User: How does a nanobody grip a site where aromatic and aliphatic side chains lie beside exposed glycines, with lysines, arginines and other polar groups all around? It has to cover the greasy surface while accommodating the charges. The target is a bacterial DUF3788 domain-containing protein.

Target sequence: MTTENPERLIDKTETPTPERIEKHVGKRNYALWRALEEEIARRYPGVFEPDWLYGGKKHGWSLRYKKNRSFCTLIPEKNRFALCIVFGVEEQAKVETIKEELQPIVREQYDAAAVYHDGKWLLLGVSNKADLKDVLALLAIKRSPKIIK

Starting nanobody: QVQLVESGGGLVQPGGSLRLSCAASGSTFTVVSSGWYRQAPGKQRELVAHIDEGGDIDYADSVKGRFTISRDNAKNTVYLQMNSLKPEDTAVYYCNERRAPPPPGGGEYPPLTESWGQGTQVTVSS

Computed backbone of the complex, before any changes:
């Protein structure tokens, strides 16, 4: 029996609209979602064309940022959202150089993240500005931003 | 890392049948969905048929009743049975798969990976 995941957007009839995302993740979390999208666009102008993927009733809809390789995936969930980053071996070595700058909880989640044949799969919830800052630092490991602070 | 290899294309007369196969290798991730897409010269790639892990199937209106998608998990292969072929079915047919690793614990589902095959030509002409 297929189990539905009520935490995800699972209705396949329509690609998620901004209104559906906001309603599902909540106003506060949608503001963080938009801030992340805006920062990615600012730091990587013209690089990504994000694409929505539907994964059935268990995985639901997710928004993939990709050029040649995966950059990150944003996942709307009930009253929150998650971000997935997959780090290859070389990228994992680079994360080690910035780990002391990450929040302890993010560092713990990175260390515990599952490793598969294509890399280490970090799945983070984003619930505040500090999370967003850590996410952007981790994304810079995947691809150097055009805008440097 | 996932390699998808399509086979079974060719030249066939209108009204004929072909069975396309797409064999996957190179990953132990669970198949979440499989699909067939097609692209005729000068046209956009379009969905033909899609099947998800729960067995829910969608077809393009233009192929309903003529095409059947199926998946054999033991052989890691997805099929497209194409019957009553028409000249407008002429295209390169591409296999698509979306896969996910096992949940890492705590019940969270990771996002999907996506892979495309190289394509197989189907030509329907008299």
């Amino acid at each position: 029996m297929t189990t539905e995941n009520p935490e995800r957007l699972i209705d396949k009839t329509e690609t998620p609209t901004p209104e559906r995302i906001e309603k599902h993740v909540g106003k506060r979390n949608y503001a963080l979602w938009r801030a992340l999208e805006e920062e990615i666009a600012r730091r990587y102008p013209g690089v990504f064309e994000p694409d929505w993927l539907y994964g059935g009733k268990k995985h639901g809809w997710s928004l993939r940022y990709k050029k040649n390789r995966s950059f990150c995936t944003l996942i709307p969930e009930k009253n929150r959202f998650a971000l997935c980053i997959v780090f290859g071996v070389e990228e994992q070595a680079k994360v080690e150089t910035i780990k002391e700058e990450l929040q302890p909880i993010v560092r713990e989640q990175y260390d515990a993240a599952a490793v598969y044949h294509d890399g280490k799969w970090l799945l983070l919830g984003v619930s505040n500005k500090a999370d967003l800052k850590d996410v952007l630092a981790l994304l810079a490991i995947k691809r150097s931003p055009k805008i440097i602070k | 890392q996932v390699q998808l290899v399509e086979s079974g294309g060719g030249l066939v007369q209108p009204g004929g049948s072909l069975r396309l196969s797409c064999a996957a290798s190179g990953s132990t991730f669970t198949v979440v969905s499989s699909g067939w897409y097609r692209q005729a010269p000068g046209k956009q790639r379009e969905l033909v048929a899609h099947i998800d892990e729960g067995g829910d199937i969608d077809y393009a209106d233009s192929v309903k009743g003529r095409f059947t998608i199926s998946r054999d998990n033991a052989k890691n292969t997805v099929y497209l049975q194409m019957n009553s072929l028409k000249p407008e079915d002429t295209a390169v047919y591409y296999c698509n798969e979306r896969r996910a690793p096992p949940p890492p614990g705590g019940g969270e589902y990771p996002p999907l990976t996506e892979s495309w095959g190289q394509g197989t030509q189907v030509t329907v002409s008299s």

Model: The starting binder relies mostly on its proline-rich CDR3 loop, which lies against target Trp121, Tyr116 and His59. CDR1 adds nonpolar contacts, and CDR2 brings acidic side chains to target Lys12. Residues are numbered sequentially along each chain, not by an antibody scheme. Every structure and outcome here is a computed view of the interface, not a laboratory measurement.

User: With the starting design as the reference, what does changing binder proline 102 to phenylalanine in CDR3 do?

Model: This mutant is predicted to bind far worse. In the reference, the backbone of Pro102 forms a hydrogen bond with target Tyr116. With phenylalanine, the binder cannot be placed reliably, so there are no new contacts to interpret. The loop may need the restraint of proline or lack room for an aromatic ring. Pro102 stays.

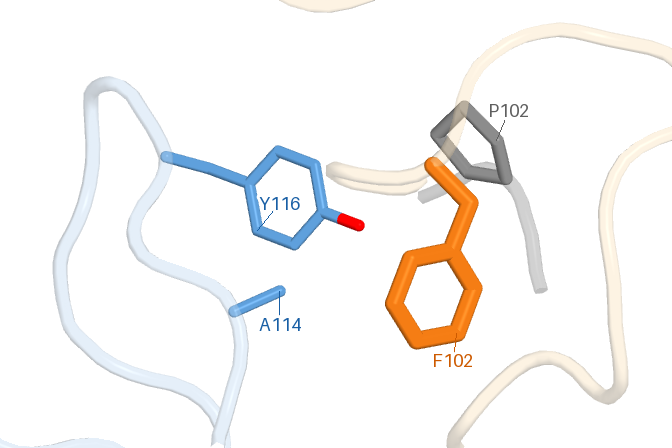
Binder proline 102 to phenylalanine, with the old side chain in gray, the new one in orange, and target Ala114 and Tyr116 in blue. Here and below, any dashes link polar atoms that lie close in one sampled model; the text follows the consensus of the predictions, so the two can differ.

User: What about aspartate 52 to tryptophan, in CDR2?

Model: It is predicted to bind far more tightly and becomes the reference. Binder Asp52 only grazes target Gly56, whereas tryptophan lies against target Tyr54, Gly55 and Gly56. Glycines leave the backbone accessible, and a broad, flat indole plausibly covers it better than a small carboxylate that prefers water. Elsewhere, binder Leu112 gains contact with target Leu53, and binder Glu114 is no longer near the like charge of target Asp51.

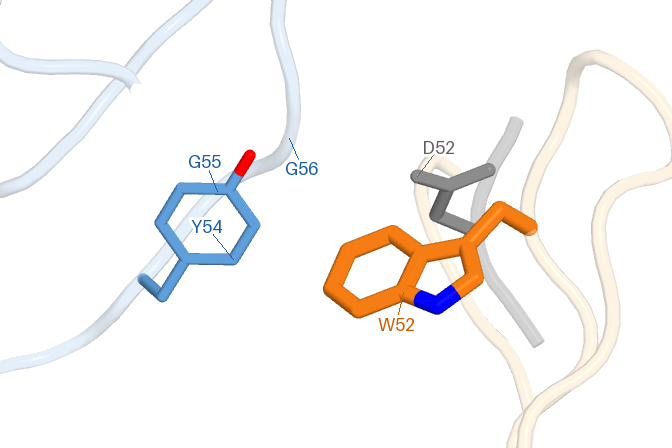
Binder aspartate 52 to tryptophan, beside target Tyr54, Gly55 and Gly56.

User: With Trp52 in place, how does proline 111 to isoleucine in CDR3 fare?

Model: The substitution is expected to hurt, so Pro111 stays. Both side chains touch target Thr73, Ile75, Cys84 and Trp121, so the immediate partners do not explain the result. Among other shifts, binder Glu108 loses a salt bridge to target Arg80 and binder Phe29 leaves target Asp118, while binder Tyr109 reaches target Trp121. Proline may set a loop shape that isoleucine cannot reproduce.

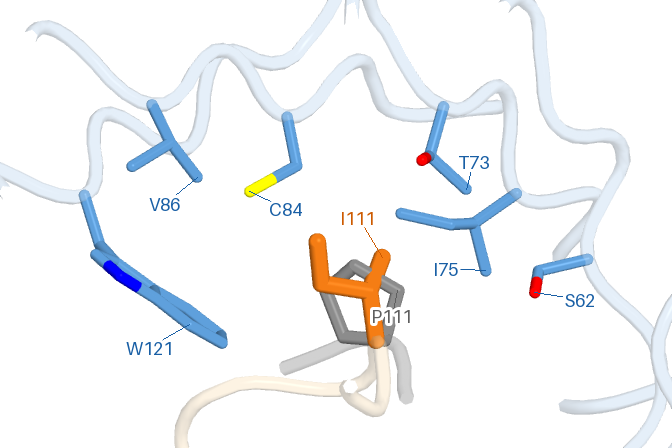
Binder proline 111 to isoleucine, among target Ser62, Thr73, Ile75, Cys84, Val86 and Trp121.

User: And glycine 26 to asparagine, in CDR1?

Model: This is predicted to be tolerated, with no real change, and the reference stands. Binder Gly26 just brushes target His117, and asparagine finds no consistent partner. The contact between binder Phe29 and target Asp118 disappears here too, which suggests that it matters little on its own.

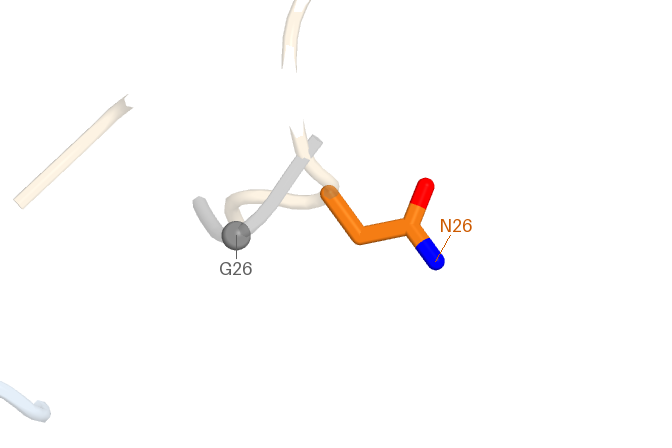
Binder glycine 26 to asparagine, with no target residue near enough to be drawn.

User: Arginine 98 to lysine keeps a positive charge in CDR3. What happens?

Model: The mutant is predicted to bind more weakly and is not carried forward. Binder Arg98 rests against target Leu53 and donates a hydrogen bond to the backbone of target Tyr54. Lysine keeps the nonpolar contact but loses the hydrogen bond, and binder Glu114 also loses touch with target Leu53. The reach and geometry of the guanidinium group seem to supply something that charge alone does not.

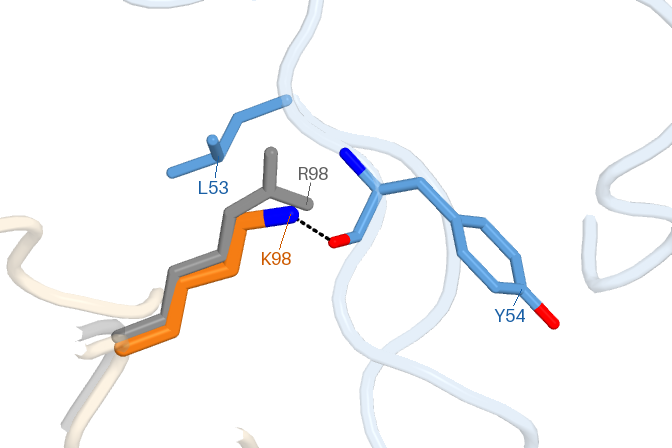
Binder arginine 98 to lysine, beside target Leu53 and Tyr54.

User: What does proline 104 to arginine do in the same loop?

Model: It is predicted to be advantageous, and Arg104 joins Trp52 in the reference. Local contacts offer little explanation: the proline hardly reaches target Tyr116, and the arginine only skims target Ala112 and Ala114.

Farther away, binder Asp56 gains a salt bridge to target Lys57, and binder Glu108 is no longer near the like-charged target Glu77. Against that, binder Glu53 loses a salt bridge to target Lys58, and binder Pro102 loses its hydrogen bond to target Tyr116. The benefit may therefore be indirect, arising from how the loops settle.

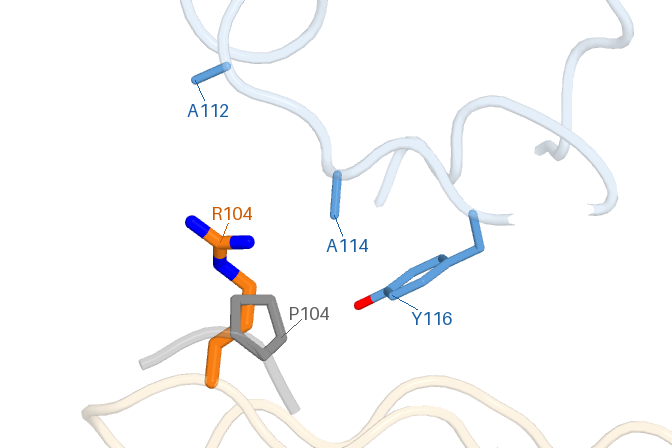
Binder proline 104 to arginine, with target Ala112, Ala114 and Tyr116.

User: How about threonine 113 to aspartate, also in CDR3?

Model: That is predicted to be severely damaging, so Thr113 remains. The threonine sits against target Trp121. Aspartate gives up that contact and puts a negative charge near target Asp118, so lost packing and repulsion probably act together. The salt bridge from binder Asp56 to target Lys57 also goes, although binder Val32 gains contact with target Gly55.

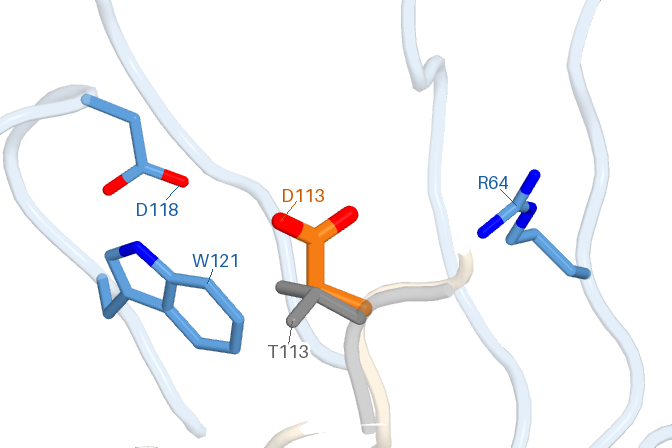
Binder threonine 113 to aspartate, with target Arg64, Asp118 and Trp121.

User: And at its neighbor, leucine 112 to proline?

Model: This mutant is predicted to bind better and becomes the reference, keeping Trp52 and Arg104. Binder Leu112 touches target Gly55 and His59, while proline touches target Leu53 and Gly55. Binder Val32 also comes against target Gly55. The compact ring may fit this strand more closely, or it may restrain the backbone in a shape suited to the site.

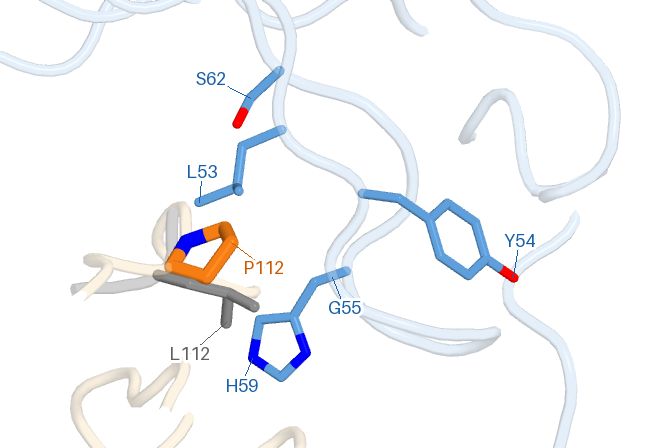
Binder leucine 112 to proline, with target Leu53, Tyr54, Gly55, His59 and Ser62.

User: What comes of changing tyrosine 109 to leucine in CDR3?

Model: It is predicted to bind about equally well, and the reference keeps Tyr109. Either residue lies against target Lys58 and His59 and makes a backbone hydrogen bond with target Arg8, so the aromatic ring and hydroxyl appear dispensable. Elsewhere, binder Arg104 settles against target Ala114 and binder Glu108 approaches the like charge of target Glu77, with no evident net effect.

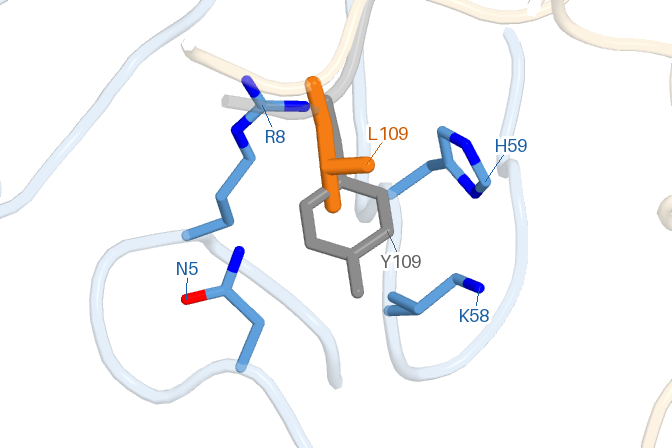
Binder tyrosine 109 to leucine, with target Asn5, Arg8, Lys58 and His59.

User: What about the adjacent proline 110 to leucine?

Model: The substitution is expected to be neutral and is not adopted. Binder Pro110 touches target Trp121, and leucine extends this to target Tyr116 and Leu123. However, binder Pro102 loses its own contact with target Tyr116. One part of the loop may simply be taking over surface that another already covers.

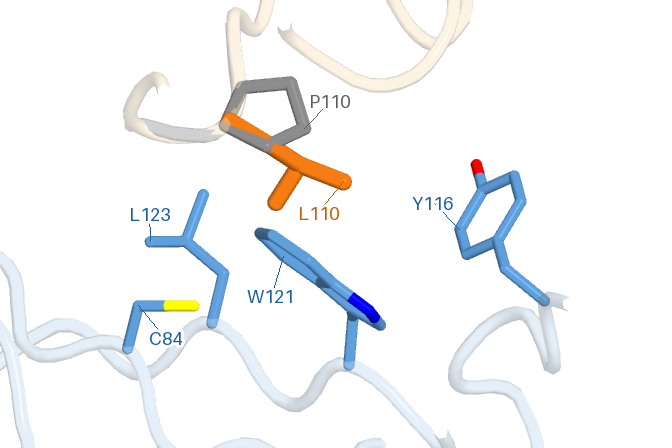
Binder proline 110 to leucine, with target Cys84, Tyr116, Trp121 and Leu123.

User: Back in CDR2, how does aspartate 56 to tyrosine do?

Model: It is predicted to bind worse, so Asp56 stays. In the reference, this carboxylate forms a salt bridge with target Lys57. Tyrosine removes the charge and makes no lasting contact in return. Unlike binder position 52, this position seems to offer an aromatic ring no surface to rest on.

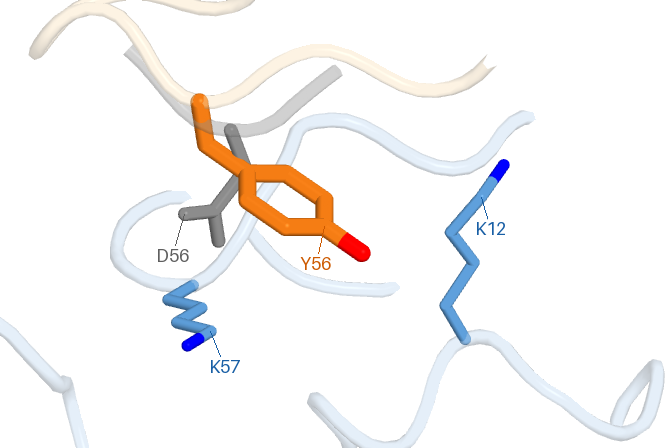
Binder aspartate 56 to tyrosine, with target Lys12 and Lys57.

User: And glycine 54 to aspartate in that loop?

Model: Predicted binding is essentially unchanged, and the reference keeps Gly54. The glycine makes only glancing contact with target Thr2. Aspartate forms a salt bridge with target Lys57, and binder Asp56 gains one with target Lys12. Pairing charges costs them some of their hydration, which may cancel the attraction in a loop that is already acidic.

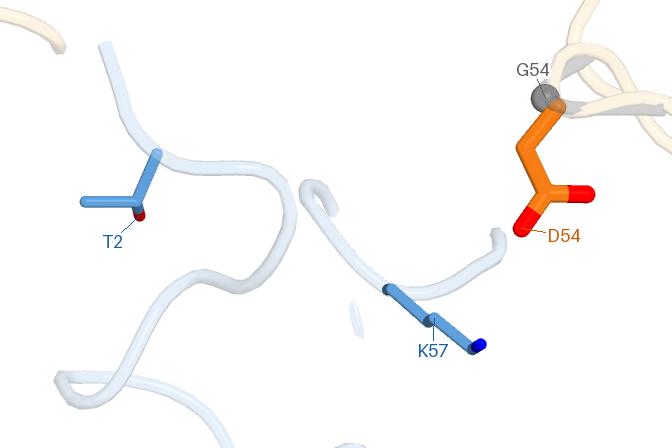
Binder glycine 54 to aspartate, with target Thr2 and Lys57.

User: What is the effect of glycine 26 to proline in CDR1?

Model: It is predicted to be tolerated without benefit, so Gly26 stays. The faint contact with target His117 gives way to no stable contact, just as with asparagine. Such different residues behaving alike suggests that this position lies outside the working interface.

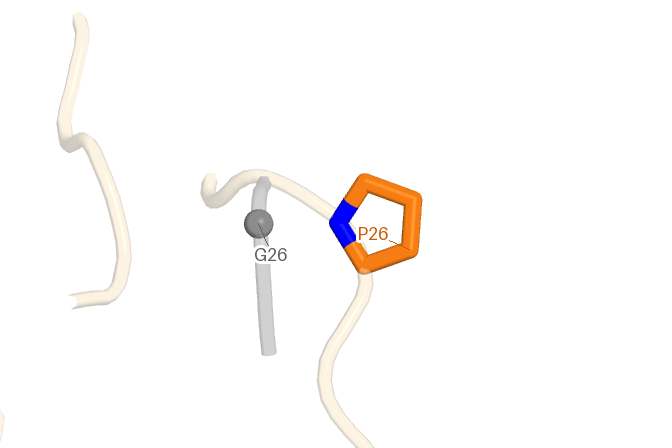
Binder glycine 26 to proline, with the old binder laid onto the new pose and no target residue near enough to be drawn.

User: Beside it, what about serine 27 to leucine?

Model: This is expected neither to help nor to hurt, and the reference is unchanged. Binder Ser27 scarcely reaches target His117, while leucine rests against it. A contact at the rim may bury too little surface to matter.

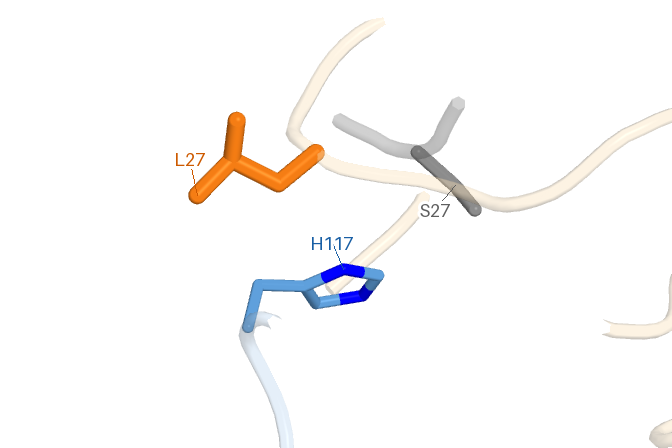
Binder serine 27 to leucine, beside target His117.

User: How does glutamate 114 to arginine in CDR3 fare?

Model: The mutant is predicted to bind far more weakly, so Glu114 stays. The glutamate lies against target Leu53 and forms a salt bridge with target Arg64. The arginine mutant has no dependable modelled position on the target, so its contacts are unknown. A likely cause is that reversing the charge turns attraction to target Arg64 into repulsion.

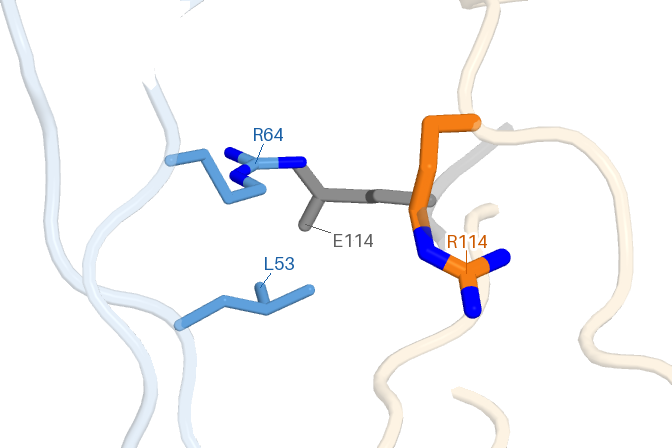
Binder glutamate 114 to arginine, with the mutant laid onto the earlier design's pose beside target Leu53 and Arg64.

User: Which design is best overall?

Model: It is the one combining aspartate 52 to tryptophan, proline 104 to arginine and leucine 112 to proline. It is predicted to bind far better than the starting nanobody, and its interface is modelled with confidence.

Final sequence: QVQLVESGGGLVQPGGSLRLSCAASGSTFTVVSSGWYRQAPGKQRELVAHIWEGGDIDYADSVKGRFTISRDNAKNTVYLQMNSLKPEDTAVYYCNERRAPPPRGGGEYPPPTESWGQGTQVTVSS

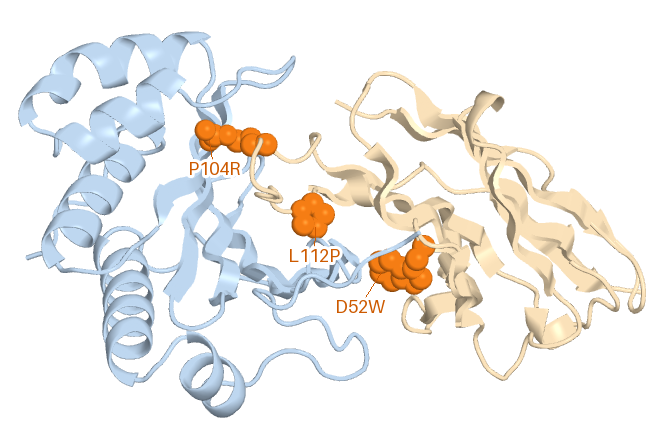
The whole final complex, with the target in pale blue, the binder in pale orange, and the side chains that differ from the start as orange spheres.

User: What does this target want from a binder?

Model: The predictions favor covering the target strand from Leu53 to Gly56, with a broad aromatic ring at binder position 52, a compact proline at 112, and an arginine at 98 that can hydrogen bond to the backbone. Around target Tyr116 and Trp121, they favor keeping binder Pro102, Pro111 and the small, uncharged Thr113. Binder Phe29 and Pro101 also cover this patch, though no mutant tests them. Arginine is preferred to proline at binder position 104, for reasons that remain unclear.

They also favor acidic side chains at binder positions 56 and 114, facing target Lys57 and Arg64. Binder positions 26, 27, 54, 109 and 110 accept the substitutions tried without gain, so added contacts alone do not ensure tighter predicted binding. The binder changes to avoid, on these predictions, are phenylalanine at 102, isoleucine at 111, lysine at 98, tyrosine in place of the acid at 56, and like charges placed opposite target Asp118 or Arg64.